The target was a MarR family transcriptional regulator from Thomasclavelia.

Target sequence: MTEPQWQILSKNIQLFHSFARMILTQEKLRSLTANEMEIISHIYLSKEHQTPLSISQATNMKKEAVSRSLKNLFNKKLLNKIKCPFDERSYYLIITPRGLLEMDKNYQILLKPYIFLKQELGEETFHNLIQSIEKANSLFKLYKEMESINEIL

Starting antibody Fv, with heavy (HC) and light (LC) chains each numbered sequentially: VH: QVQLQESGPGLVKPSETLSLTCTVSGGSNGLYGDSWIRQPPGKGLEWIGYIINDVQTVYNPSLKSRVTISVDTAKNQFSLNLNSVTAADTAVYYCARFSYGHLLSGGSGGITSVWGQGTPVTVSS VL: DIVMTQSPLSLPVTPGEPASMSCRSSQSLQDDDGINSLDWYLQKPGQSPQLLIYLNTNRASGVSDRFSGSGSGTNFTLKISRVEAEDVGVYYCMQEYDLQITFGPGTKVDIK

Predicted starting complex, target first:
Amino acid sequence: MTEPQWQILSKNIQLFHSFARMILTQEKLRSLTANEMEIISHIYLSKEHQTPLSISQATNMKKEAVSRSLKNLFNKKLLNKIKCPFDERSYYLIITPRGLLEMDKNYQILLKPYIFLKQELGEETFHNLIQSIEKANSLFKLYKEMESINEIL
Amino acid sequence: QVQLQESGPGLVKPSETLSLTCTVSGGSNGLYGDSWIRQPPGKGLEWIGYIINDVQTVYNPSLKSRVTISVDTAKNQFSLNLNSVTAADTAVYYCARFSYGHLLSGGSGGITSVWGQGTPVTVSS
Amino acid sequence: DIVMTQSPLSLPVTPGEPASMSCRSSQSLQDDDGINSLDWYLQKPGQSPQLLIYLNTNRASGVSDRFSGSGSGTNFTLKISRVEAEDVGVYYCMQEYDLQITFGPGTKVDIK
Repeated sequence: MTEPQWQILSKNIQLFHSFARMILTQEKLRSLTANEMEIISHIYLSKEHQTPLSISQATNMKKEAVSRSLKNLFNKKLLNKIKCPFDERSYYLIITPRGLLEMDKNYQILLKPYIFLKQELGEETFHNLIQSIEKANSLFKLYKEMESINEIL
Repeated sequence: QVQLQESGPGLVKPSETLSLTCTVSGGSNGLYGDSWIRQPPGKGLEWIGYIINDVQTVYNPSLKSRVTISVDTAKNQFSLNLNSVTAADTAVYYCARFSYGHLLSGGSGGITSVWGQGTPVTVSS
Repeated sequence: DIVMTQSPLSLPVTPGEPASMSCRSSQSLQDDDGINSLDWYLQKPGQSPQLLIYLNTNRASGVSDRFSGSGSGTNFTLKISRVEAEDVGVYYCMQEYDLQITFGPGTKVDIK
């Protein structure tokens, strides 16, 4: 028996919503905001000294959002600063040992549902799921470009 | 398991540069930072400095003008250079890696440390 | 810089009994979230130091639950609920509150 196409697609929408709610609910358990996590992760992954300006440029966050996030990270002792040798009004950002520990805790929270899926689905099935999502994301970029081309008529 | 081994000369003349290398073997999981620590004979531990992400260095202020810590990722090594040594720099020198959690192993999300065995360095004419 | 002190500098112990030692800092190690950036290390005779307790109260992986840390601000205590012969060595506290990490002078634990 074949269900109507719109009913199948509607069930798929509900399926995607259930998946997204689980992931987003897990992400709310973080101790760091999304902006804070993005900033400290960028500093760790970069092979260059980082400043508030370089963070704003790399993350495309507004200067005010970067400033608020950095203030919170300093107050929690997760980042510190050292004077920039070339500009006394600027400083380099340093991740503290506590910062590394807090990053790990937040990554574990974010990765836990995916580690569970990998374990329960097995390596091959999980890999195929990730590959399918990656391909879908690439197609959605194309979809947005086609929408932009057709926006006027 | 991660293992660390210090290497370098055991005897250095005053005013010369002490150069030590720490070779890291075994896989590293998750986030980590690397440190140099020393212990003068019969005395306590003194932190020299640490390095994170090959770039971010923090040094003990009493040593800052003389110390450099660097990384050679191709060789899995990090190094200590201490310039203009005196007899006060005679100590056992340790390298250490502090690792922060294990994302894939399901272990605790805490800190672990792995230290080298220590290498004695004497500064003498 | 933050100066760390420890007492006693020498602590004779009897196996099977509890033991306790103190660490003090020249300024508070407690942040706005109530986290105390104080760690404890043990250096057994002839060995490299090993981490026992991080952030005052958390045992490092593989460390016996006989070890516990407590205190806050400027005063901290390491307790061994039941001393064993392999607990002999020098116990160091270490602050990581500011960028310049410092160790205390150590408490040497020996069997009576």

All structures and binding outcomes here were predicted by computation, and none came from an assay.

The predicted interface for HC G101->L / LC L99->P was worse than that of the starting design, which remained the current lead. LC L99 had rested against target N80, I82 and I94, whereas proline reached only N80. Leucine at HC 101 merely grazed the target, as glycine had, and HC L103 lost target Y107. Reduced hydrophobic contact was a plausible cost, though neither substitution was tested alone.

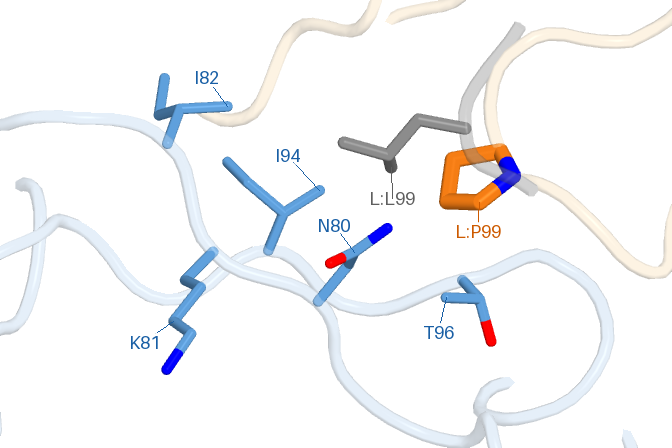
LC L99->P near target N80, I82 and I94, with the old side chain gray, the new one orange and target residues blue. In every panel, a dashed line is a polar contact in that particular model; only those that persist from model to model count as bonds in the text.

It would seem that HC L103->Q / HC S108->Y / HC G110->A / LC D33->W left predicted affinity far lower. In the current lead, HC L103 lay against target Y107, while the other three positions only brushed the surface. The variant could not be placed reliably on the target, so no new contacts could explain the drop.

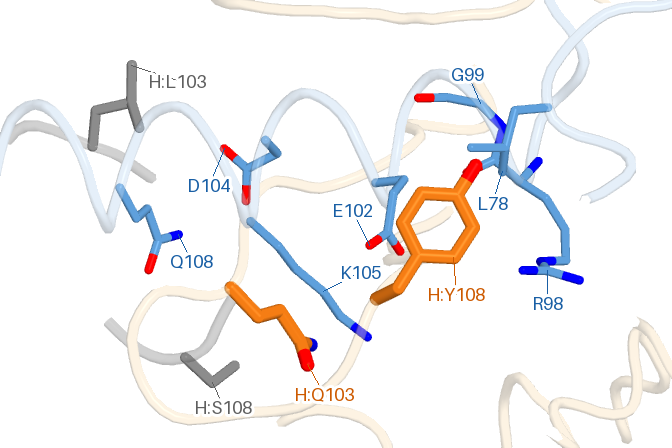
HC S108->Y / HC L103->Q, laid onto the earlier design's pose near target D104, K105 and Q108.

Next came LC D31->E / LC L55->M, and predicted affinity was roughly maintained. LC 31 gave up its salt bridge to target R98 and leaned on target K77, but LC D33 formed a bridge to that arginine, perhaps compensating. Methionine kept target R98 and added L101. Neither substitution was retained.

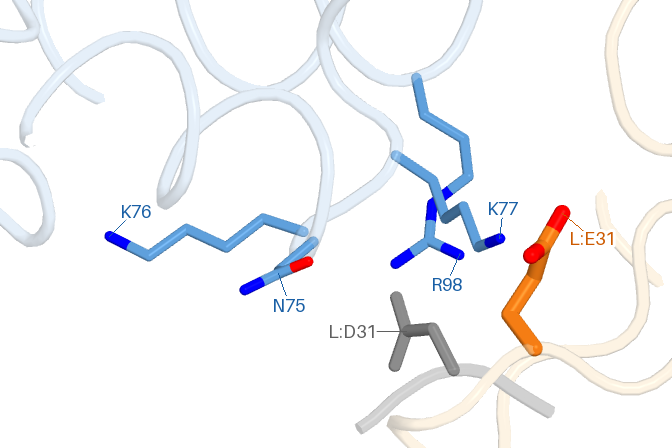
LC D31->E beside target K77 and R98.

The modelled interface for HC L31->F / HC G107->E was better, and this design became the current lead. In CDR-H1, phenylalanine kept leucine's contacts with target Y44, L100, M103 and D104 and also reached Y107. A larger ring plausibly suited this partly aromatic patch. HC E107 made no stable contact, which pointed toward the phenylalanine without isolating its effect.

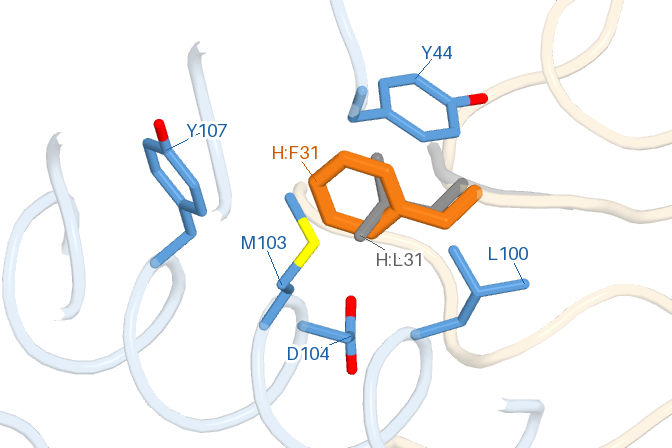
HC L31->F among target Y44, L100, M103, D104 and Y107.

HC V55->G / HC L103->P / LC E96->D / LC L99->P appeared to leave predicted affinity about where it was. Glycine surrendered valine's packing against target K47, E48 and H49, and HC P103 only skimmed the helix around target Y107. Meanwhile LC D96 met target P97, and HC Q56 gained a hydrogen bond to the backbone of target I43. Gains may have offset losses, and the current lead stood.

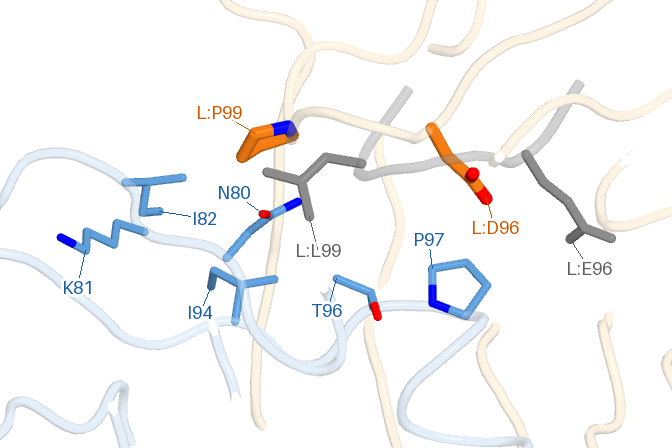
LC L99->P / LC E96->D near target N80, I82, I94 and P97.

With HC D54->N / HC V55->G, computed affinity was about maintained. CDR-H2 lost its salt bridge to target K47 and valine's contacts with the same loop. The neutral asparagine instead hydrogen-bonded to the backbone of target I43 and Y44, possibly an even exchange. The pair was not carried forward.

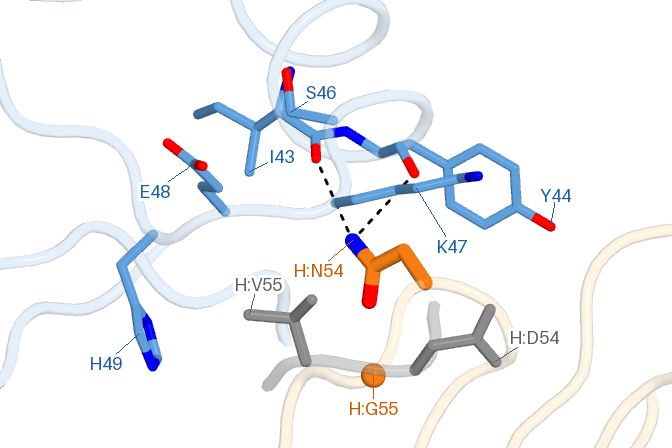
HC D54->N / HC V55->G beside target I43, Y44, K47, E48 and H49.

The predicted interface for HC I52->V / HC H102->D / HC S105->K / HC T112->S was better than that of the current lead, and all four were adopted. Valine preserved the contacts with target Y44 and L100. The backbone hydrogen bond at HC 102 moved from target D104 to Q108, and neighboring HC L103 gained target Q108 and L111. HC 105 and 112 had no lasting contact before or after. CDR-H3 may have settled more closely along the helix, but no single substitution could take the credit.

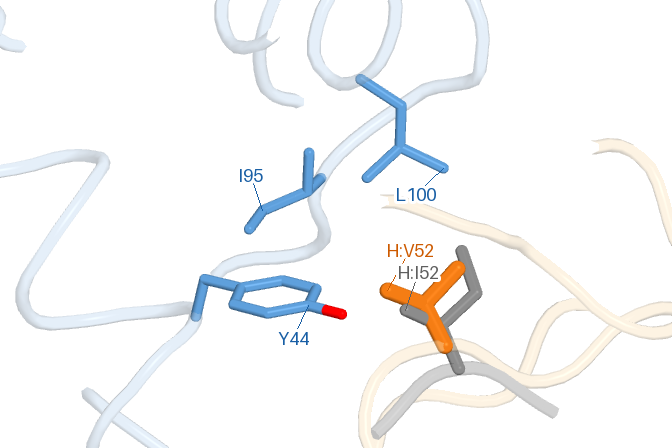
HC I52->V beside target Y44, I95 and L100.

It would seem that HC Y50->L / HC N53->S / HC Y100->F / LC L55->F left modelled affinity higher, and this design became the current lead. LC F55 kept target R98 and added L101, plausibly burying more nonpolar surface. HC F100 held target P97, L100 and L101 without tyrosine's hydroxyl. HC S53 retained the hydrogen bond to the backbone of target Y44, though not I43, and HC 50 lost only glancing contacts. Elsewhere, HC V58 gained packing against target I94. The individual contributions remained unresolved.

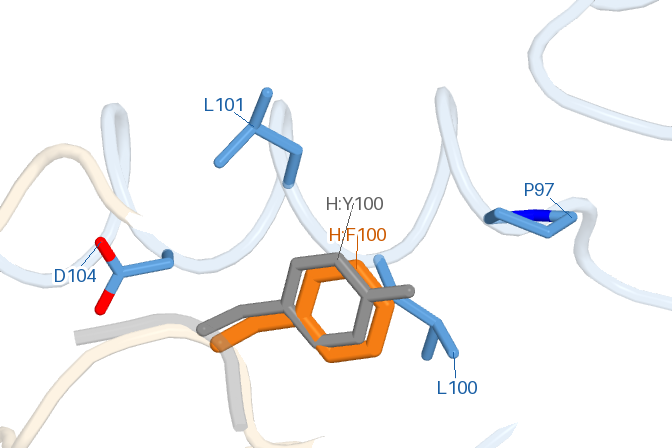
HC Y100->F against target P97, L100, L101 and D104.

Next came HC L103->P / HC G106->L, and predicted affinity worsened. Proline kept target Y107 but released Q108 and L111, and three other CDR-H3 residues also lost target Q108. New packing by HC L106 against target K112 and I115 apparently did not compensate, and the design was dropped. HC P103 had been tolerated in an earlier combination, perhaps because the leucine it replaced had not yet gained those extra contacts.

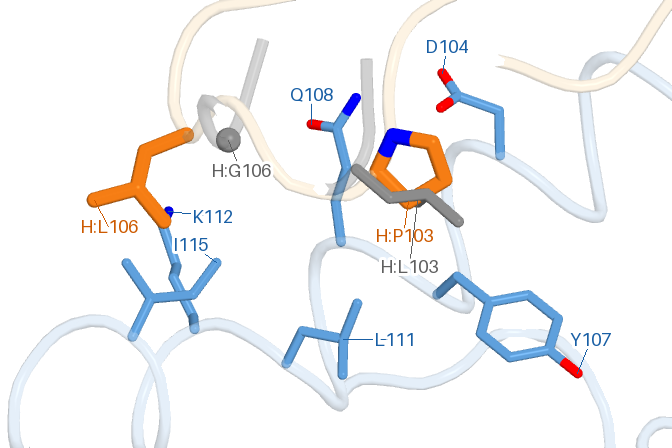
HC L103->P / HC G106->L along target Y107, Q108, L111, K112 and I115.

The computed interface for HC D54->N / HC F100->Y was far worse than that of the current lead, which stayed in place. Tyrosine touched the same three target residues as phenylalanine. Asparagine lost target K47 and, unlike its earlier appearance beside HC G55, found no backbone partners instead. That uncompensated loss may have mattered, although the contacts hardly explained so large a drop.

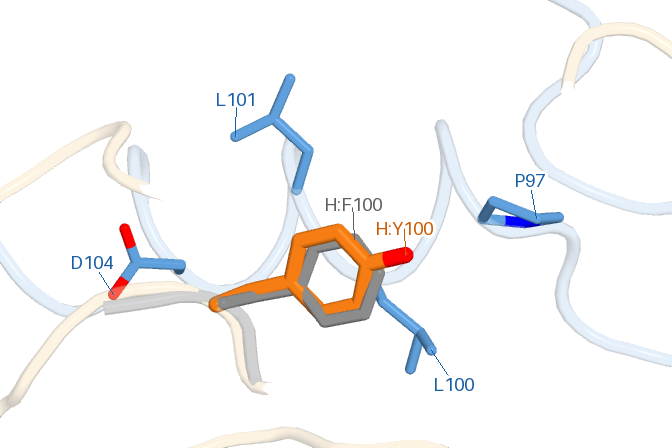
HC F100->Y near target P97, L100, L101 and D104.

HC F100->Y / HC G109->S seemed to leave predicted affinity about where it was, and neither was kept. Tyrosine again preserved the ring's packing, while serine lost the backbone hydrogen bond between HC G109 and target D104. Either aromatic residue therefore looked acceptable at HC 100, suggesting that the preceding drop arose from HC D54->N or from that particular pairing.

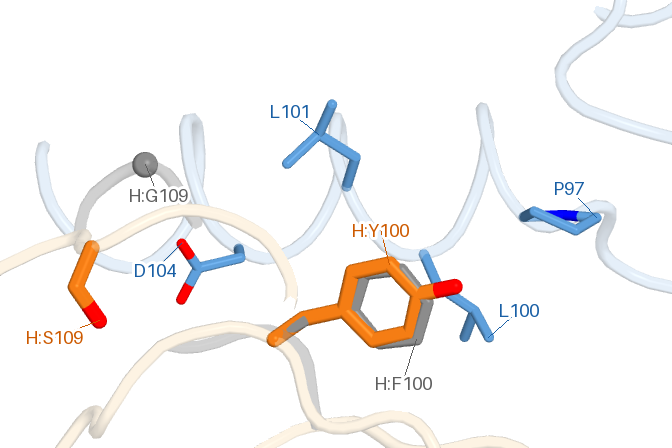
HC F100->Y / HC G109->S near target P97, L100, L101 and D104.

With HC F100->T / HC D102->L / HC L103->W / HC G109->F, modelled affinity worsened greatly, and the design was set aside. Threonine no longer reached target P97, and tryptophan exchanged target Y107 and L111 for I115. Backbone hydrogen bonds to target D104 and Q108 disappeared, although HC F109 found target L101 and K105. The bulkier side chains may have disturbed the fit of CDR-H3 along the helix.

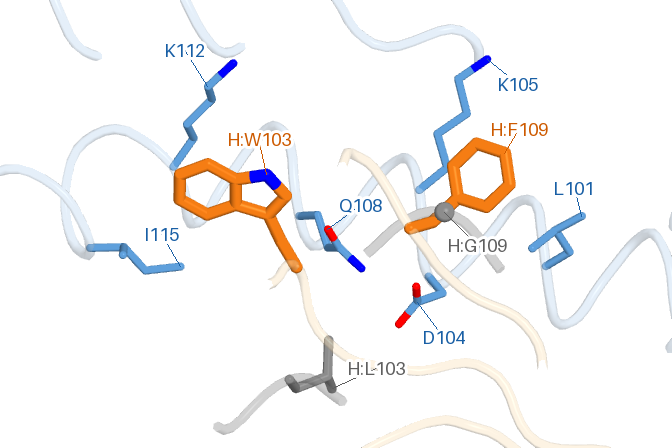
HC L103->W / HC G109->F near target L101, K105, Q108 and I115, with the old binder laid onto the new pose.

The predicted interface for HC F31->L / HC D54->K / HC D102->G / LC F55->W was far worse, leaving the current lead unchanged. Both HC 31 and HC L103 lost target Y107, and the backbone hydrogen bond at HC 102 returned to target D104. HC K54 still touched target K47, but now brought two positive charges together. Tryptophan kept the contacts of LC F55. Lost packing and charge repulsion were both plausible causes.

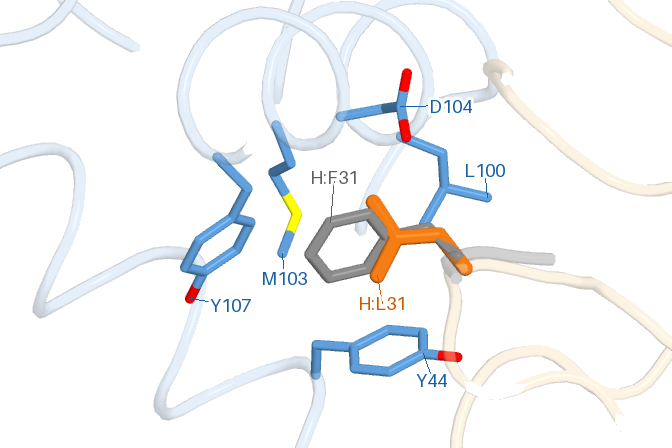
HC F31->L among target Y44, L100, M103, D104 and Y107.

It would seem that HC F31->L / HC S53->W / HC T57->M / LC I35->M left computed affinity far lower, and none was retained. This time leucine reached target Y107 but missed L100, suggesting that it could not span the whole patch. Tryptophan lay against target Y44 and L45 without serine's hydrogen bond, while the methionines changed little. HC D54, F100 and D102 lost target K47, P97 and Q108 respectively, hinting at a wider shift.

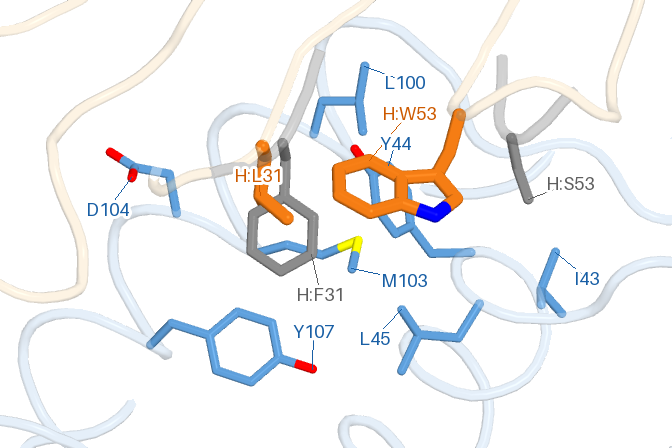
HC F31->L / HC S53->W near target Y44, L45, L100 and Y107.

Next came HC Y32->V / HC V52->Y / HC V58->L / LC D31->Q, and predicted affinity worsened sharply. HC Y52 spread across target I94 to P97 and hydrogen-bonded to the I95 backbone, but it and HC S53 both lost their packing against target Y44. HC V32 kept its backbone hydrogen bond, HC L58 loosened from target I94, and neutral LC Q31 lost the salt bridge to target R98. The tyrosine's added contacts apparently could not outweigh these losses, and the design was dropped.

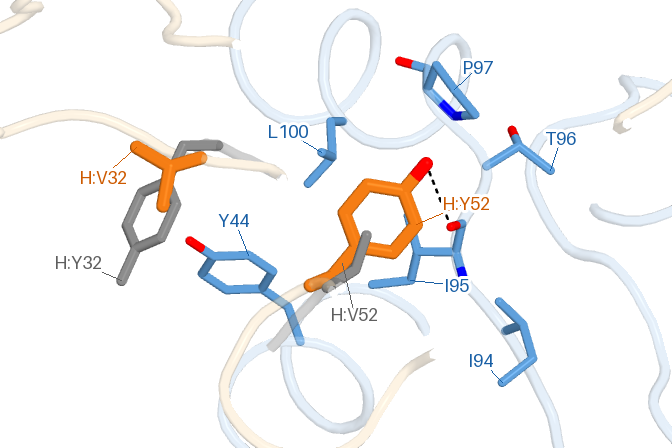
HC V52->Y / HC Y32->V near target Y44, I94, I95, P97 and L100.

The best design overall carried HC L31->F / Y50->L / I52->V / N53->S / Y100->F / H102->D / S105->K / G107->E / T112->S together with LC L55->F. It was predicted to bind far better than the starting design, with moderate confidence in its modelled interface.

Final sequence: VH: QVQLQESGPGLVKPSETLSLTCTVSGGSNGFYGDSWIRQPPGKGLEWIGLIVSDVQTVYNPSLKSRVTISVDTAKNQFSLNLNSVTAADTAVYYCARFSFGDLLKGESGGISSVWGQGTPVTVSS VL: DIVMTQSPLSLPVTPGEPASMSCRSSQSLQDDDGINSLDWYLQKPGQSPQLLIYFNTNRASGVSDRFSGSGSGTNFTLKISRVEAEDVGVYYCMQEYDLQITFGPGTKVDIK

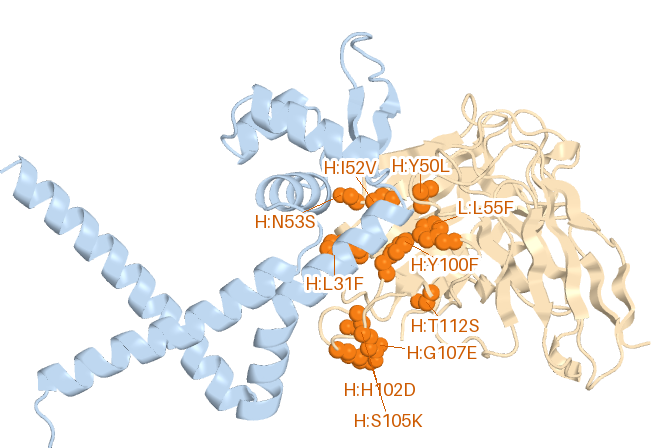
The whole final complex, with the target pale blue, the binder pale orange and side chains that differ from the start as orange spheres.

For this target, the predictions favored aromatic side chains on the nonpolar helical surface. Phenylalanine at HC 31 spanned target Y44, L100, M103 and Y107, phenylalanine or tyrosine at HC 100 covered target P97, L100 and L101, and phenylalanine at LC 55 met target R98 and L101. Compact residues at HC 52 and 53 fitted beside target Y44. Leucine at HC 103 lay along target Y107, Q108 and L111, supported by CDR-H3 backbone hydrogen bonds. Aspartates suited the basic residues, with HC 54 beside target K47 and LC 31 and 33 beside target R98.

The predictions disfavored combinations that shrank HC 31, removed the ring at HC 100, put lysine at HC 54, or placed large aromatics at HC 52, 53, 103 or 109. Because substitutions always came in groups, these preferences were inferences. Overall, the favored designs extended their packing while preserving contact with target Y44, K47, R98 and the helix bearing Y107 and Q108.